Swapping residues on a minibinder against a TetR/AcrR regulator

The target is a TetR/AcrR family transcriptional regulator from Rhodobacterales.

Target sequence: MRRALDAAHLLMIEGGFDEVQLSHISRESGVSTGSLYHHFGSKEGIIIRLVEEFTESAKADLAALSFESASFDQRLALLLDLTCKLFRDNSELYRSTAERVKTMPNIWAPLRQLRGAFEERMVEQLADELVEMGVSAPDAAIHRMVQAVLGILTHSVVFGSGPVHVDADDLEAQIFTIGRAVLLLPEA

Starting binder: MSEEEREERREQAIEALRYLLPYVVDWYEELSSSDDDFSEEVIEEFIILLRILIRAKQSLAKLEA

Predicted structure:
Amino acid sequence: MRRALDAAHLLMIEGGFDEVQLSHISRESGVSTGSLYHHFGSKEGIIIRLVEEFTESAKADLAALSFESASFDQRLALLLDLTCKLFRDNSELYRSTAERVKTMPNIWAPLRQLRGAFEERMVEQLADELVEMGVSAPDAAIHRMVQAVLGILTHSVVFGSGPVHVDADDLEAQIFTIGRAVLLLPEA
Amino acid sequence: MSEEEREERREQAIEALRYLLPYVVDWYEELSSSDDDFSEEVIEEFIILLRILIRAKQSLAKLEA
């Protein structure tokens, strides 16, 4: 099973979820198509498993972040830099997932959970200082900022266009600037 | 609110508008020019950005009144 998932992950990185087919995985991994069907049930089962493993790994990276002695801006940068890294390093996964939400509605659920984990971590690290900075509803401000940042990054990977690209040398600086501006936006 | 705090808040609202507007415009152009059906999730991300722009405009109007 581990060999099959590694092969599927490689195929996904090289050509998106269209390349994640049982025959291709069998050829790449040496695991029989019969065994693949037994373990995963379908191509869709393998794809969902890949998205789940990605989000589990991303949650572990998020939990491993250290905020010791970090300023507010440094904490925000650490959290947003990880988000940028995930999109940059996994753009084909994000693009392929977005393309399949209509036909595989369960495919998006692990990414929604990952978004929730990011927001929870950001509330833990930023909310008290946001109140001190005059943001009266810090949870809502964080939610709004996360939605904006994810929307911008999703746009870049889905369309391959836009003012900020995931491949830009200054991606982290741009996302930090935008995120901070949205986060500190005055209440309406 | 002090005059310094008011100016800071105004600058934050202007900054949010400045940085987000190009994405909303570009996103709208992509959605309107494509024959493809887009997922509900993609459309929702666009709507969220639009709501944030509206909030920034409302905040700016309150600060300038």

All structures and outcomes here come from computation, and none from measurement.

1. The first mutant is Glu30Ser/Asp37Trp/Glu41His/Ile52Thr. On the binder, Glu30 touches the target's Phe159 and Ser161, Asp37 pairs with its Lys102, Glu41 lies on its Trp108, and Ile52 meets its Arg144, Ala148 and Val182. Predicted binding is much weaker, with no reliable placement of the binder. Losing both a salt bridge and nonpolar bulk may be too costly.

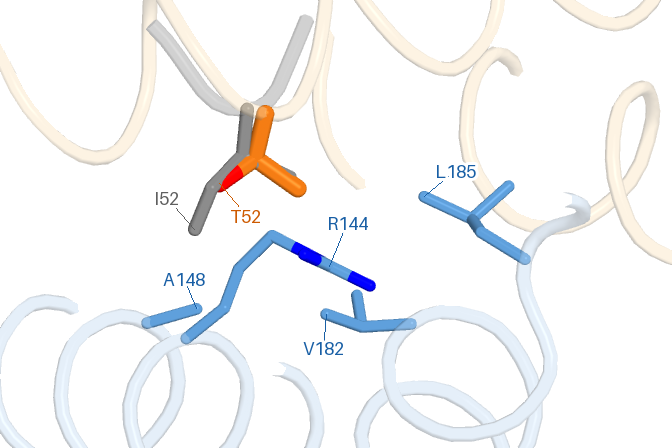
Ile52Thr near Arg144, Ala148 and Val182, with the old side chain gray, the new one orange and target residues blue. Dashes in these pictures mark polar contacts in a single prediction; only those that persist from model to model count as bonds in the text.

2. Glu30Val/Phe38Leu/Glu41Asp/Leu63Val changes two residues on the target's Phe159, one on its Trp108 and one grazing its Pro186. The combination is computed to be unfavorable, and the binding mode is uncertain. Valine cannot make Glu30's side-chain hydrogen bond to the target's Ser161, which may contribute.

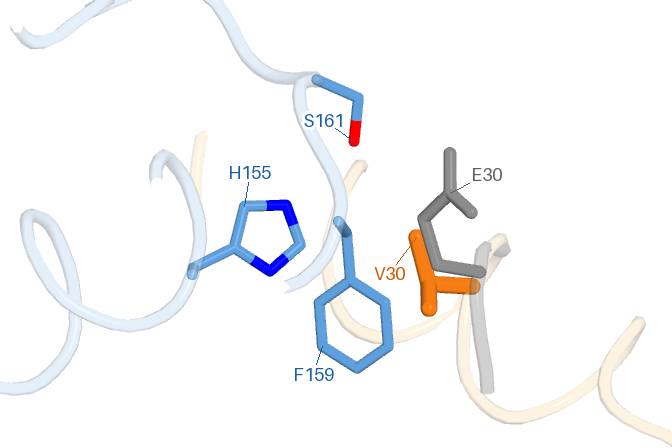
Glu30Val beside the target's His155, Phe159 and Ser161.

3. In Tyr23Glu/Trp27Phe/Glu30Asp/Glu45Asp, the outgoing Tyr23 rests on the target's Ile152, Pro163, Val164 and Ile178, and Trp27 on its Gly151, His155 and Phe159. Glu30 bonds to target Ser161, and Glu45 pairs with Arg115. The modelled interface improves greatly, making this the best design so far. Glu23 and Asp30 both hydrogen-bond to the target's His155, while Phe27 packs against it. Carboxylates around that histidine plausibly outweigh the lost Arg115 salt bridge, though no swap is tested alone.

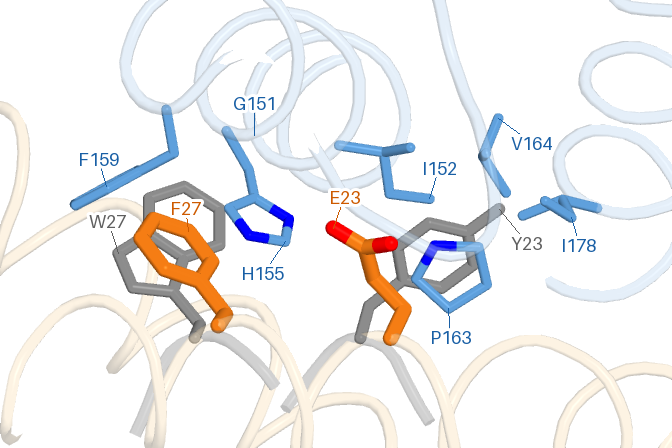
Tyr23Glu and Trp27Phe around the target's Ile152, His155, Phe159 and Pro163.

4. Next comes Tyr19Gln/Glu23Tyr/Asp37Tyr/Ser59Lys. Tyr19 covers the target's Thr177 and Ile178, Glu23 bonds to its His155, Asp37 to its Lys102, and Ser59 to its Pro186 backbone. By the model, this mutant is far less likely to bind. The binder shifts, Gln19 and Tyr37 find no stable partner, and Tyr23 touches only target Pro163. Several polar anchors disappear together, probably loosening the fit.

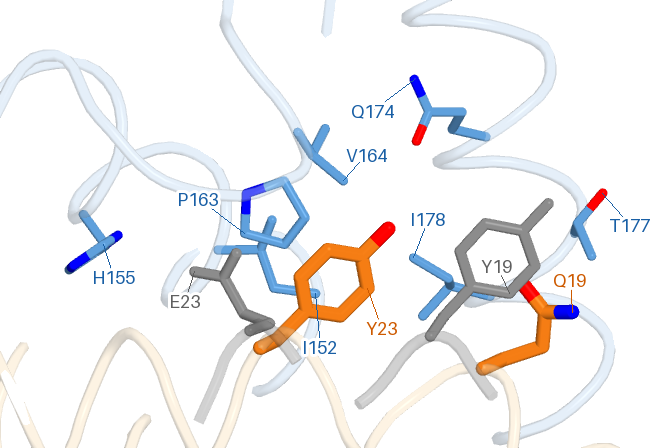
Glu23Tyr and Tyr19Gln near the target's His155, Pro163, Thr177 and Ile178.

5. Phe27Ile/Phe38Gln replaces two rings that touch the target's Phe159, with Phe27 also on its His155. The modelled interface deteriorates sharply. Ile27 keeps only the histidine contact, and Gln38 just brushes target Ala98 and Glu99. Stripping both rings from Phe159 at once is a likely cause.

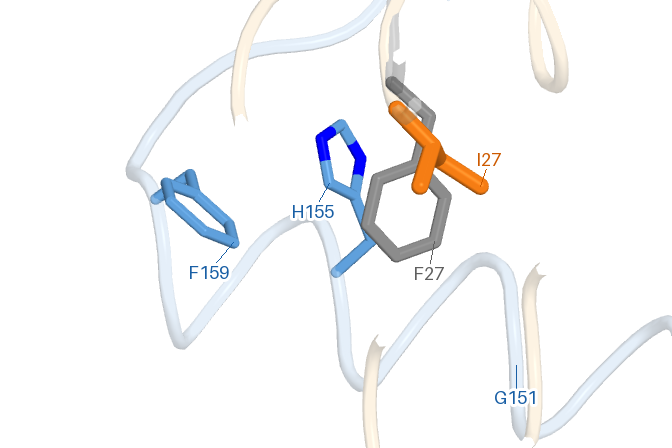
Phe27Ile next to the target's Gly151, His155 and Phe159.

6. With Leu20Phe/Leu49Glu, one outgoing leucine grazes the target's Ile152, Ile178 and Val182, while Leu49 sits on its Ala148, Gly151 and Ile152. The pair is computed to be strongly unfavorable, and no dependable complex emerges. Glu49 would bury a charge on a nonpolar patch, and Phe20 might add crowding.

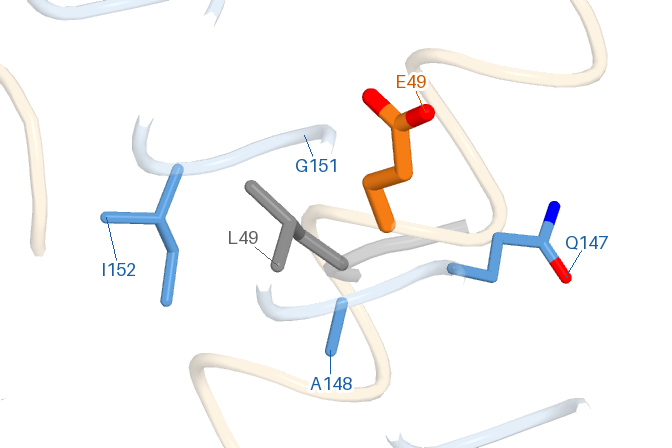
Leu49Glu facing the target's Ala148, Gly151 and Ile152.

7. Ala13Gln/Glu23Leu alters an alanine barely reaching the target's Leu185 and the glutamate touching its Ile152 and His155. Predicted binding falls steeply, leaving the binder's position unresolved. Leucine cannot hydrogen-bond to the histidine, though the larger Gln13 could also be responsible.

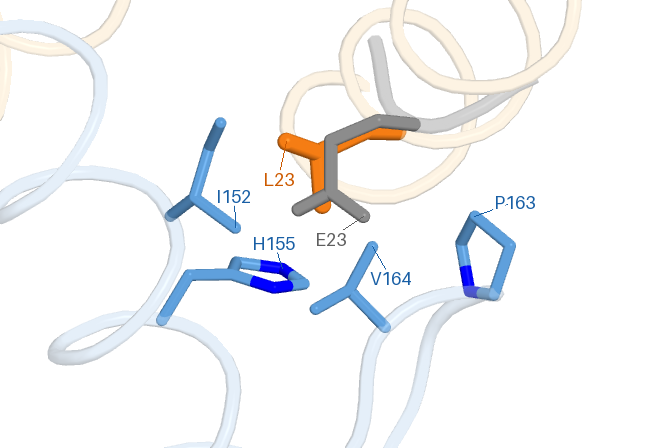
Glu23Leu near the target's Ile152, His155 and Pro163.

8. Tyr19Glu/Leu20Ala/Arg55Lys takes Tyr19 off the target's Thr177 and Ile178, trims the lightly contacting Leu20, and replaces an arginine lying against the target's Arg144. The model finds binding much less likely and gives no trustworthy arrangement. Lysine preserves the like-charge pairing, while Ala20 may weaken packing between the binder's own helices.

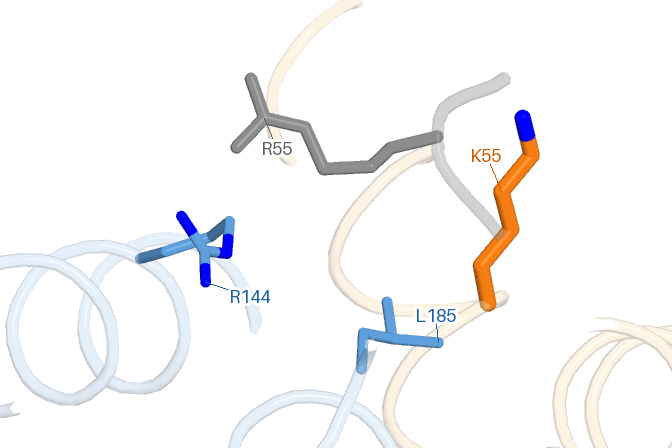
Arg55Lys, overlaid on the earlier design's pose, by the target's Arg144 and Leu185.

9. In Gln12Leu/Glu41Phe, Gln12 starts on the target's Leu184, and Glu41 bonds to its Trp108 and Arg112. Predicted binding is stronger, so both swaps carry forward. Leu12 adds target Ala181, and Phe41 packs on target Val101 and Trp108. The extra nonpolar contact seems to repay the lost salt bridge.

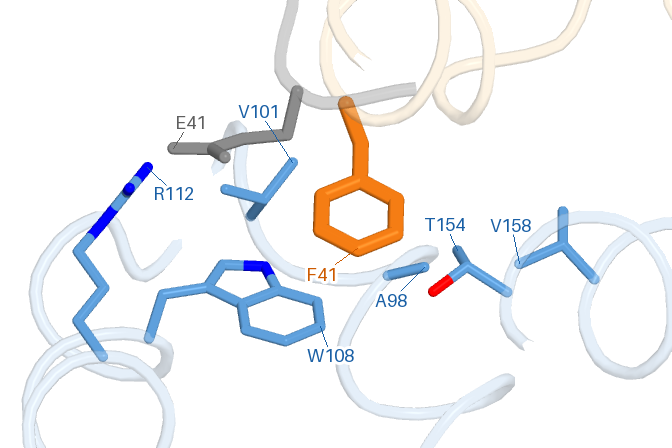
Glu41Phe among the target's Val101, Trp108 and Arg112.

10. Asp30Glu/Phe38Met/Ile48Ser/Ile52Arg involves Asp30's bonds to the target's His155 and Ser161, Phe38's contact with its Val158, Ile48's with its Gln147, and Ile52's with its Arg144, Ala148 and Val182. The set is computed to be highly unfavorable, with no credible docking. Arg52 is a suspect, since it would bring positive charge to a partly nonpolar site beside Arg144.

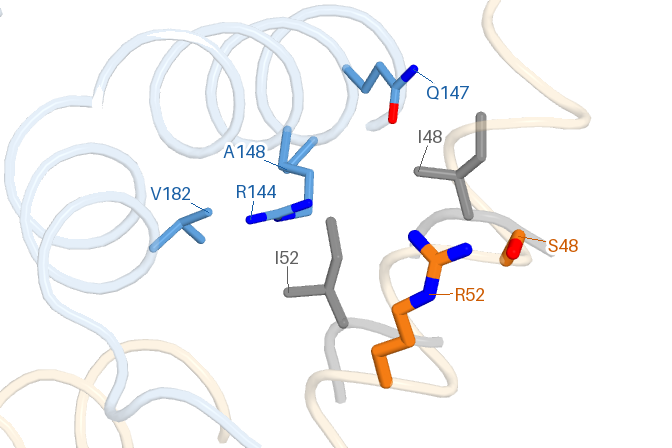
Ile52Arg and Ile48Ser near the target's Arg144, Gln147, Ala148 and Val182.

11. For Ala13Arg/Glu15Asp/Glu23Leu, the starting contacts on the target are Leu185 (faintly), Thr177, and Ile152 plus His155, respectively. The modelled interface deteriorates badly. Arg13 reaches target Pro186, Asp15 nearly loses contact, and Leu23 packs on target Ile152, Pro163 and Val164 but leaves His155. A polar residue seems to suit position 23 better, although both leucine mutants also enlarge Ala13.

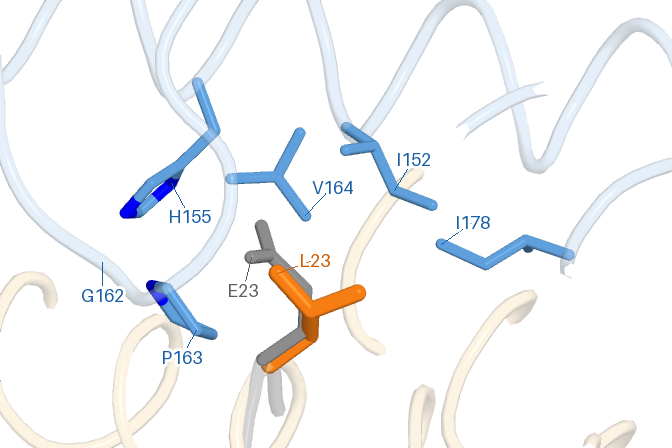
Glu23Leu among the target's Ile152, His155, Pro163 and Val164.

12. Asp26Ser/Arg55Tyr replaces an aspartate touching the target's His155, Gly162 and Pro163, and an arginine that pairs with its Glu187 but crowds its Arg144. This mutant is more likely to bind, by the model, and becomes the best design so far. Ser26 retains only Pro163. Tyr55 hydrogen-bonds to target Arg144 and the Ala188 backbone and packs on Leu185, so relieving repulsion while adding contact is the likelier explanation.

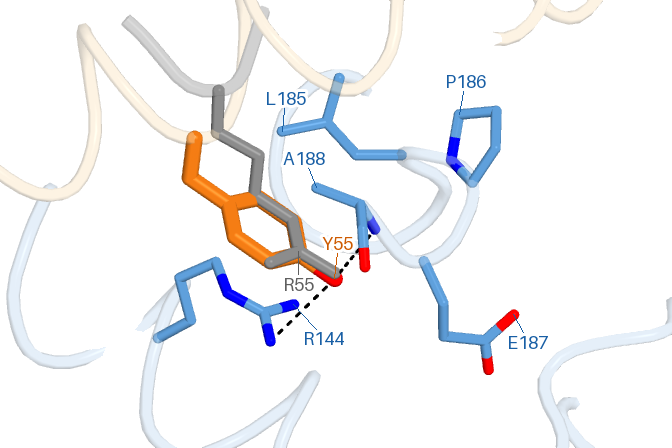
Arg55Tyr with the target's Arg144, Leu185, Glu187 and Ala188.

13. In Glu23Asn/Val42Ile/Ile48Ser/Ser59Val, the old residues contact the target's His155, Phe159, Gln147 and Pro186, in that order. Predicted binding is essentially unchanged, and the swaps are not kept. Asn23 and Val59 lose hydrogen bonds, Ser48 stays on Gln147, Ile42 moves to target Ala98 and Val158, and binder Asp45 pairs with target Arg115. Gains may offset losses, and Glu23's histidine bond appears dispensable here.

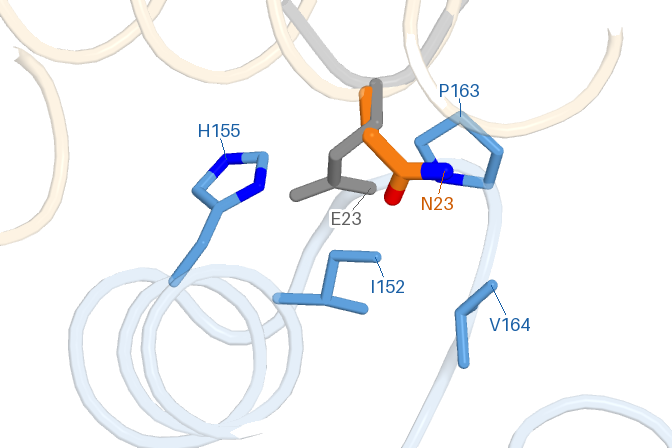
Glu23Asn beside the target's Ile152, His155 and Pro163.

14. Leu12Gln/Glu23Asp changes the leucine on the target's Ala181 and Leu184 and shortens the glutamate bonded to its His155. The model makes this one less likely to bind. Gln12 loses Ala181, while Asp23 keeps the hydrogen bond but packs less on the histidine. These modest contact changes do not show which swap matters.

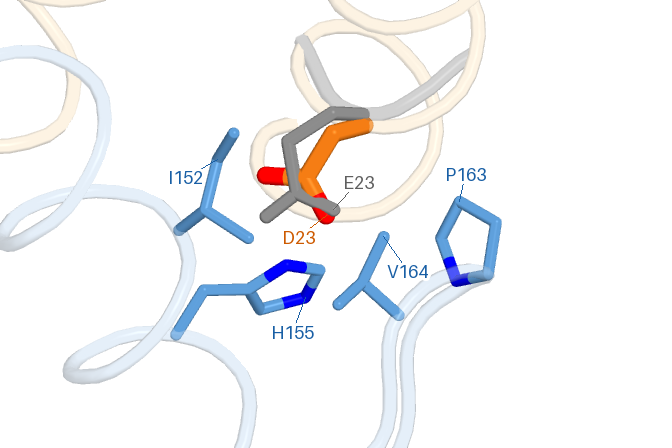
Glu23Asp near the target's Ile152, His155 and Pro163.

15. Before Glu15Ile/Phe38Arg/Ile48Ser, Glu15 touches the target's Thr177, Phe38 its Ala98, Glu99 and Val158, and Ile48 its Gln147. The trio is computed to be favorable and is carried forward. Ile15 packs on target Ala181, and Ser48 hydrogen-bonds to Gln147. Arg38 keeps the ring's contacts, adding Phe159 and a backbone-to-backbone bond with Ala98. Its long chain may provide packing while its charge suits nearby Glu99. Ser48 also appears in mutants 10 and 13, so it does not guarantee a gain.

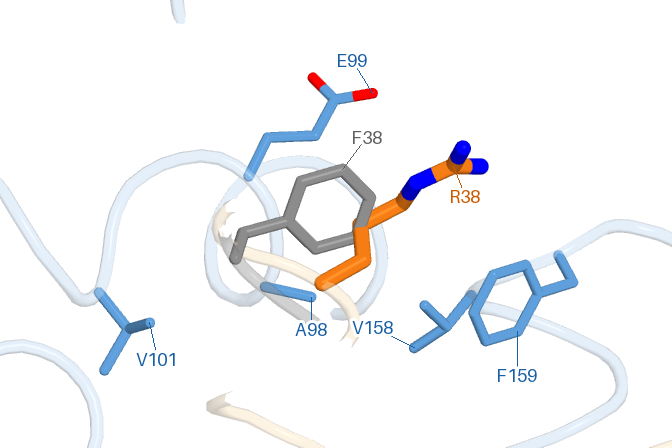
Phe38Arg against the target's Ala98, Glu99, Val158 and Phe159.

16. Leu12Asp/Tyr19Asn replaces the leucine on the target's Ala181 and Leu184 and the tyrosine on its Gln174, Thr177 and Ile178. The modelled interface holds about level, so the best design so far stays. Asp12 keeps only Ala181, and Asn19 only Ile178. The contacts do not explain this tolerance, but neither large side chain appears essential in this background.

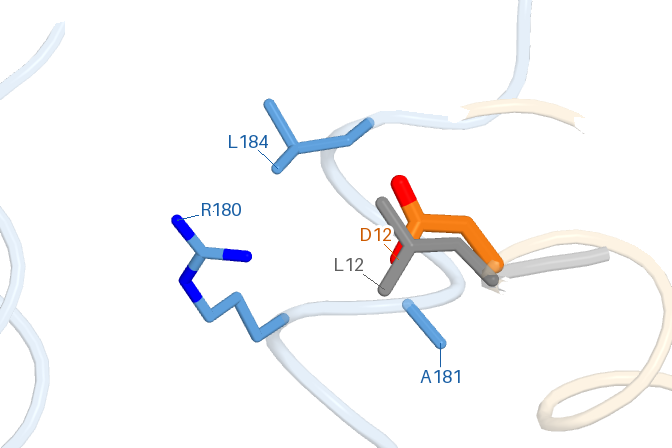
Leu12Asp by the target's Arg180, Ala181 and Leu184.

The best design overall is mutant 15, which also carries the swaps from mutants 3, 9 and 12. Its interface is confidently modelled, and its predicted binding is much stronger than the starting binder's.

Final binder: MSEEEREERRELAIIALRYLLPEVVSFYEDLSSSDDDRSEFVIEDFISLLRILIYAKQSLAKLEA

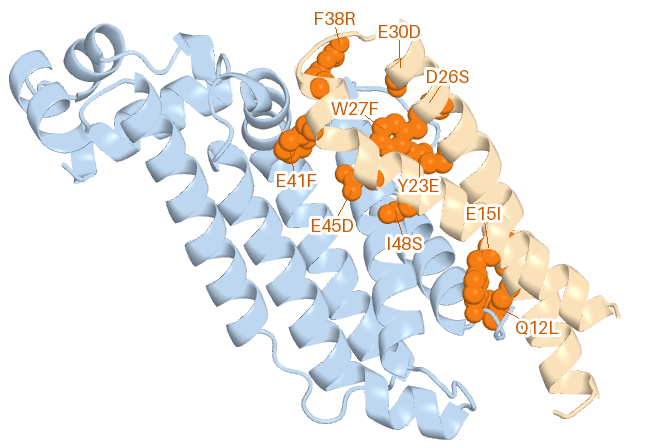
The final complex, with the target pale blue, the binder pale orange and side chains that differ from the start as orange spheres.

So what does this target want? With the caveat that swaps always came in groups, the predictions favor polar partners around its His155 and Ser161, supplied by binder Glu23 and Asp30, with Phe27 against the histidine. They favor nonpolar Leu49 and Ile52 over the target's Ala148 patch, and aromatic Phe41 against its Val101 and Trp108. Binder Arg38 suits the surface around target Glu99 and Val158, Tyr55 offers an uncharged hydrogen-bonding ring to target Arg144, and Ile15 and Ser48 fit target Ala181 and Gln147. Binder positions 12 and 19 look more forgiving.

The predictions argue against charge at binder positions 49 and 52, leucine or tyrosine at 23, positive charge beside the target's Arg144, and giving up the packing of binder residues 27 and 38 together.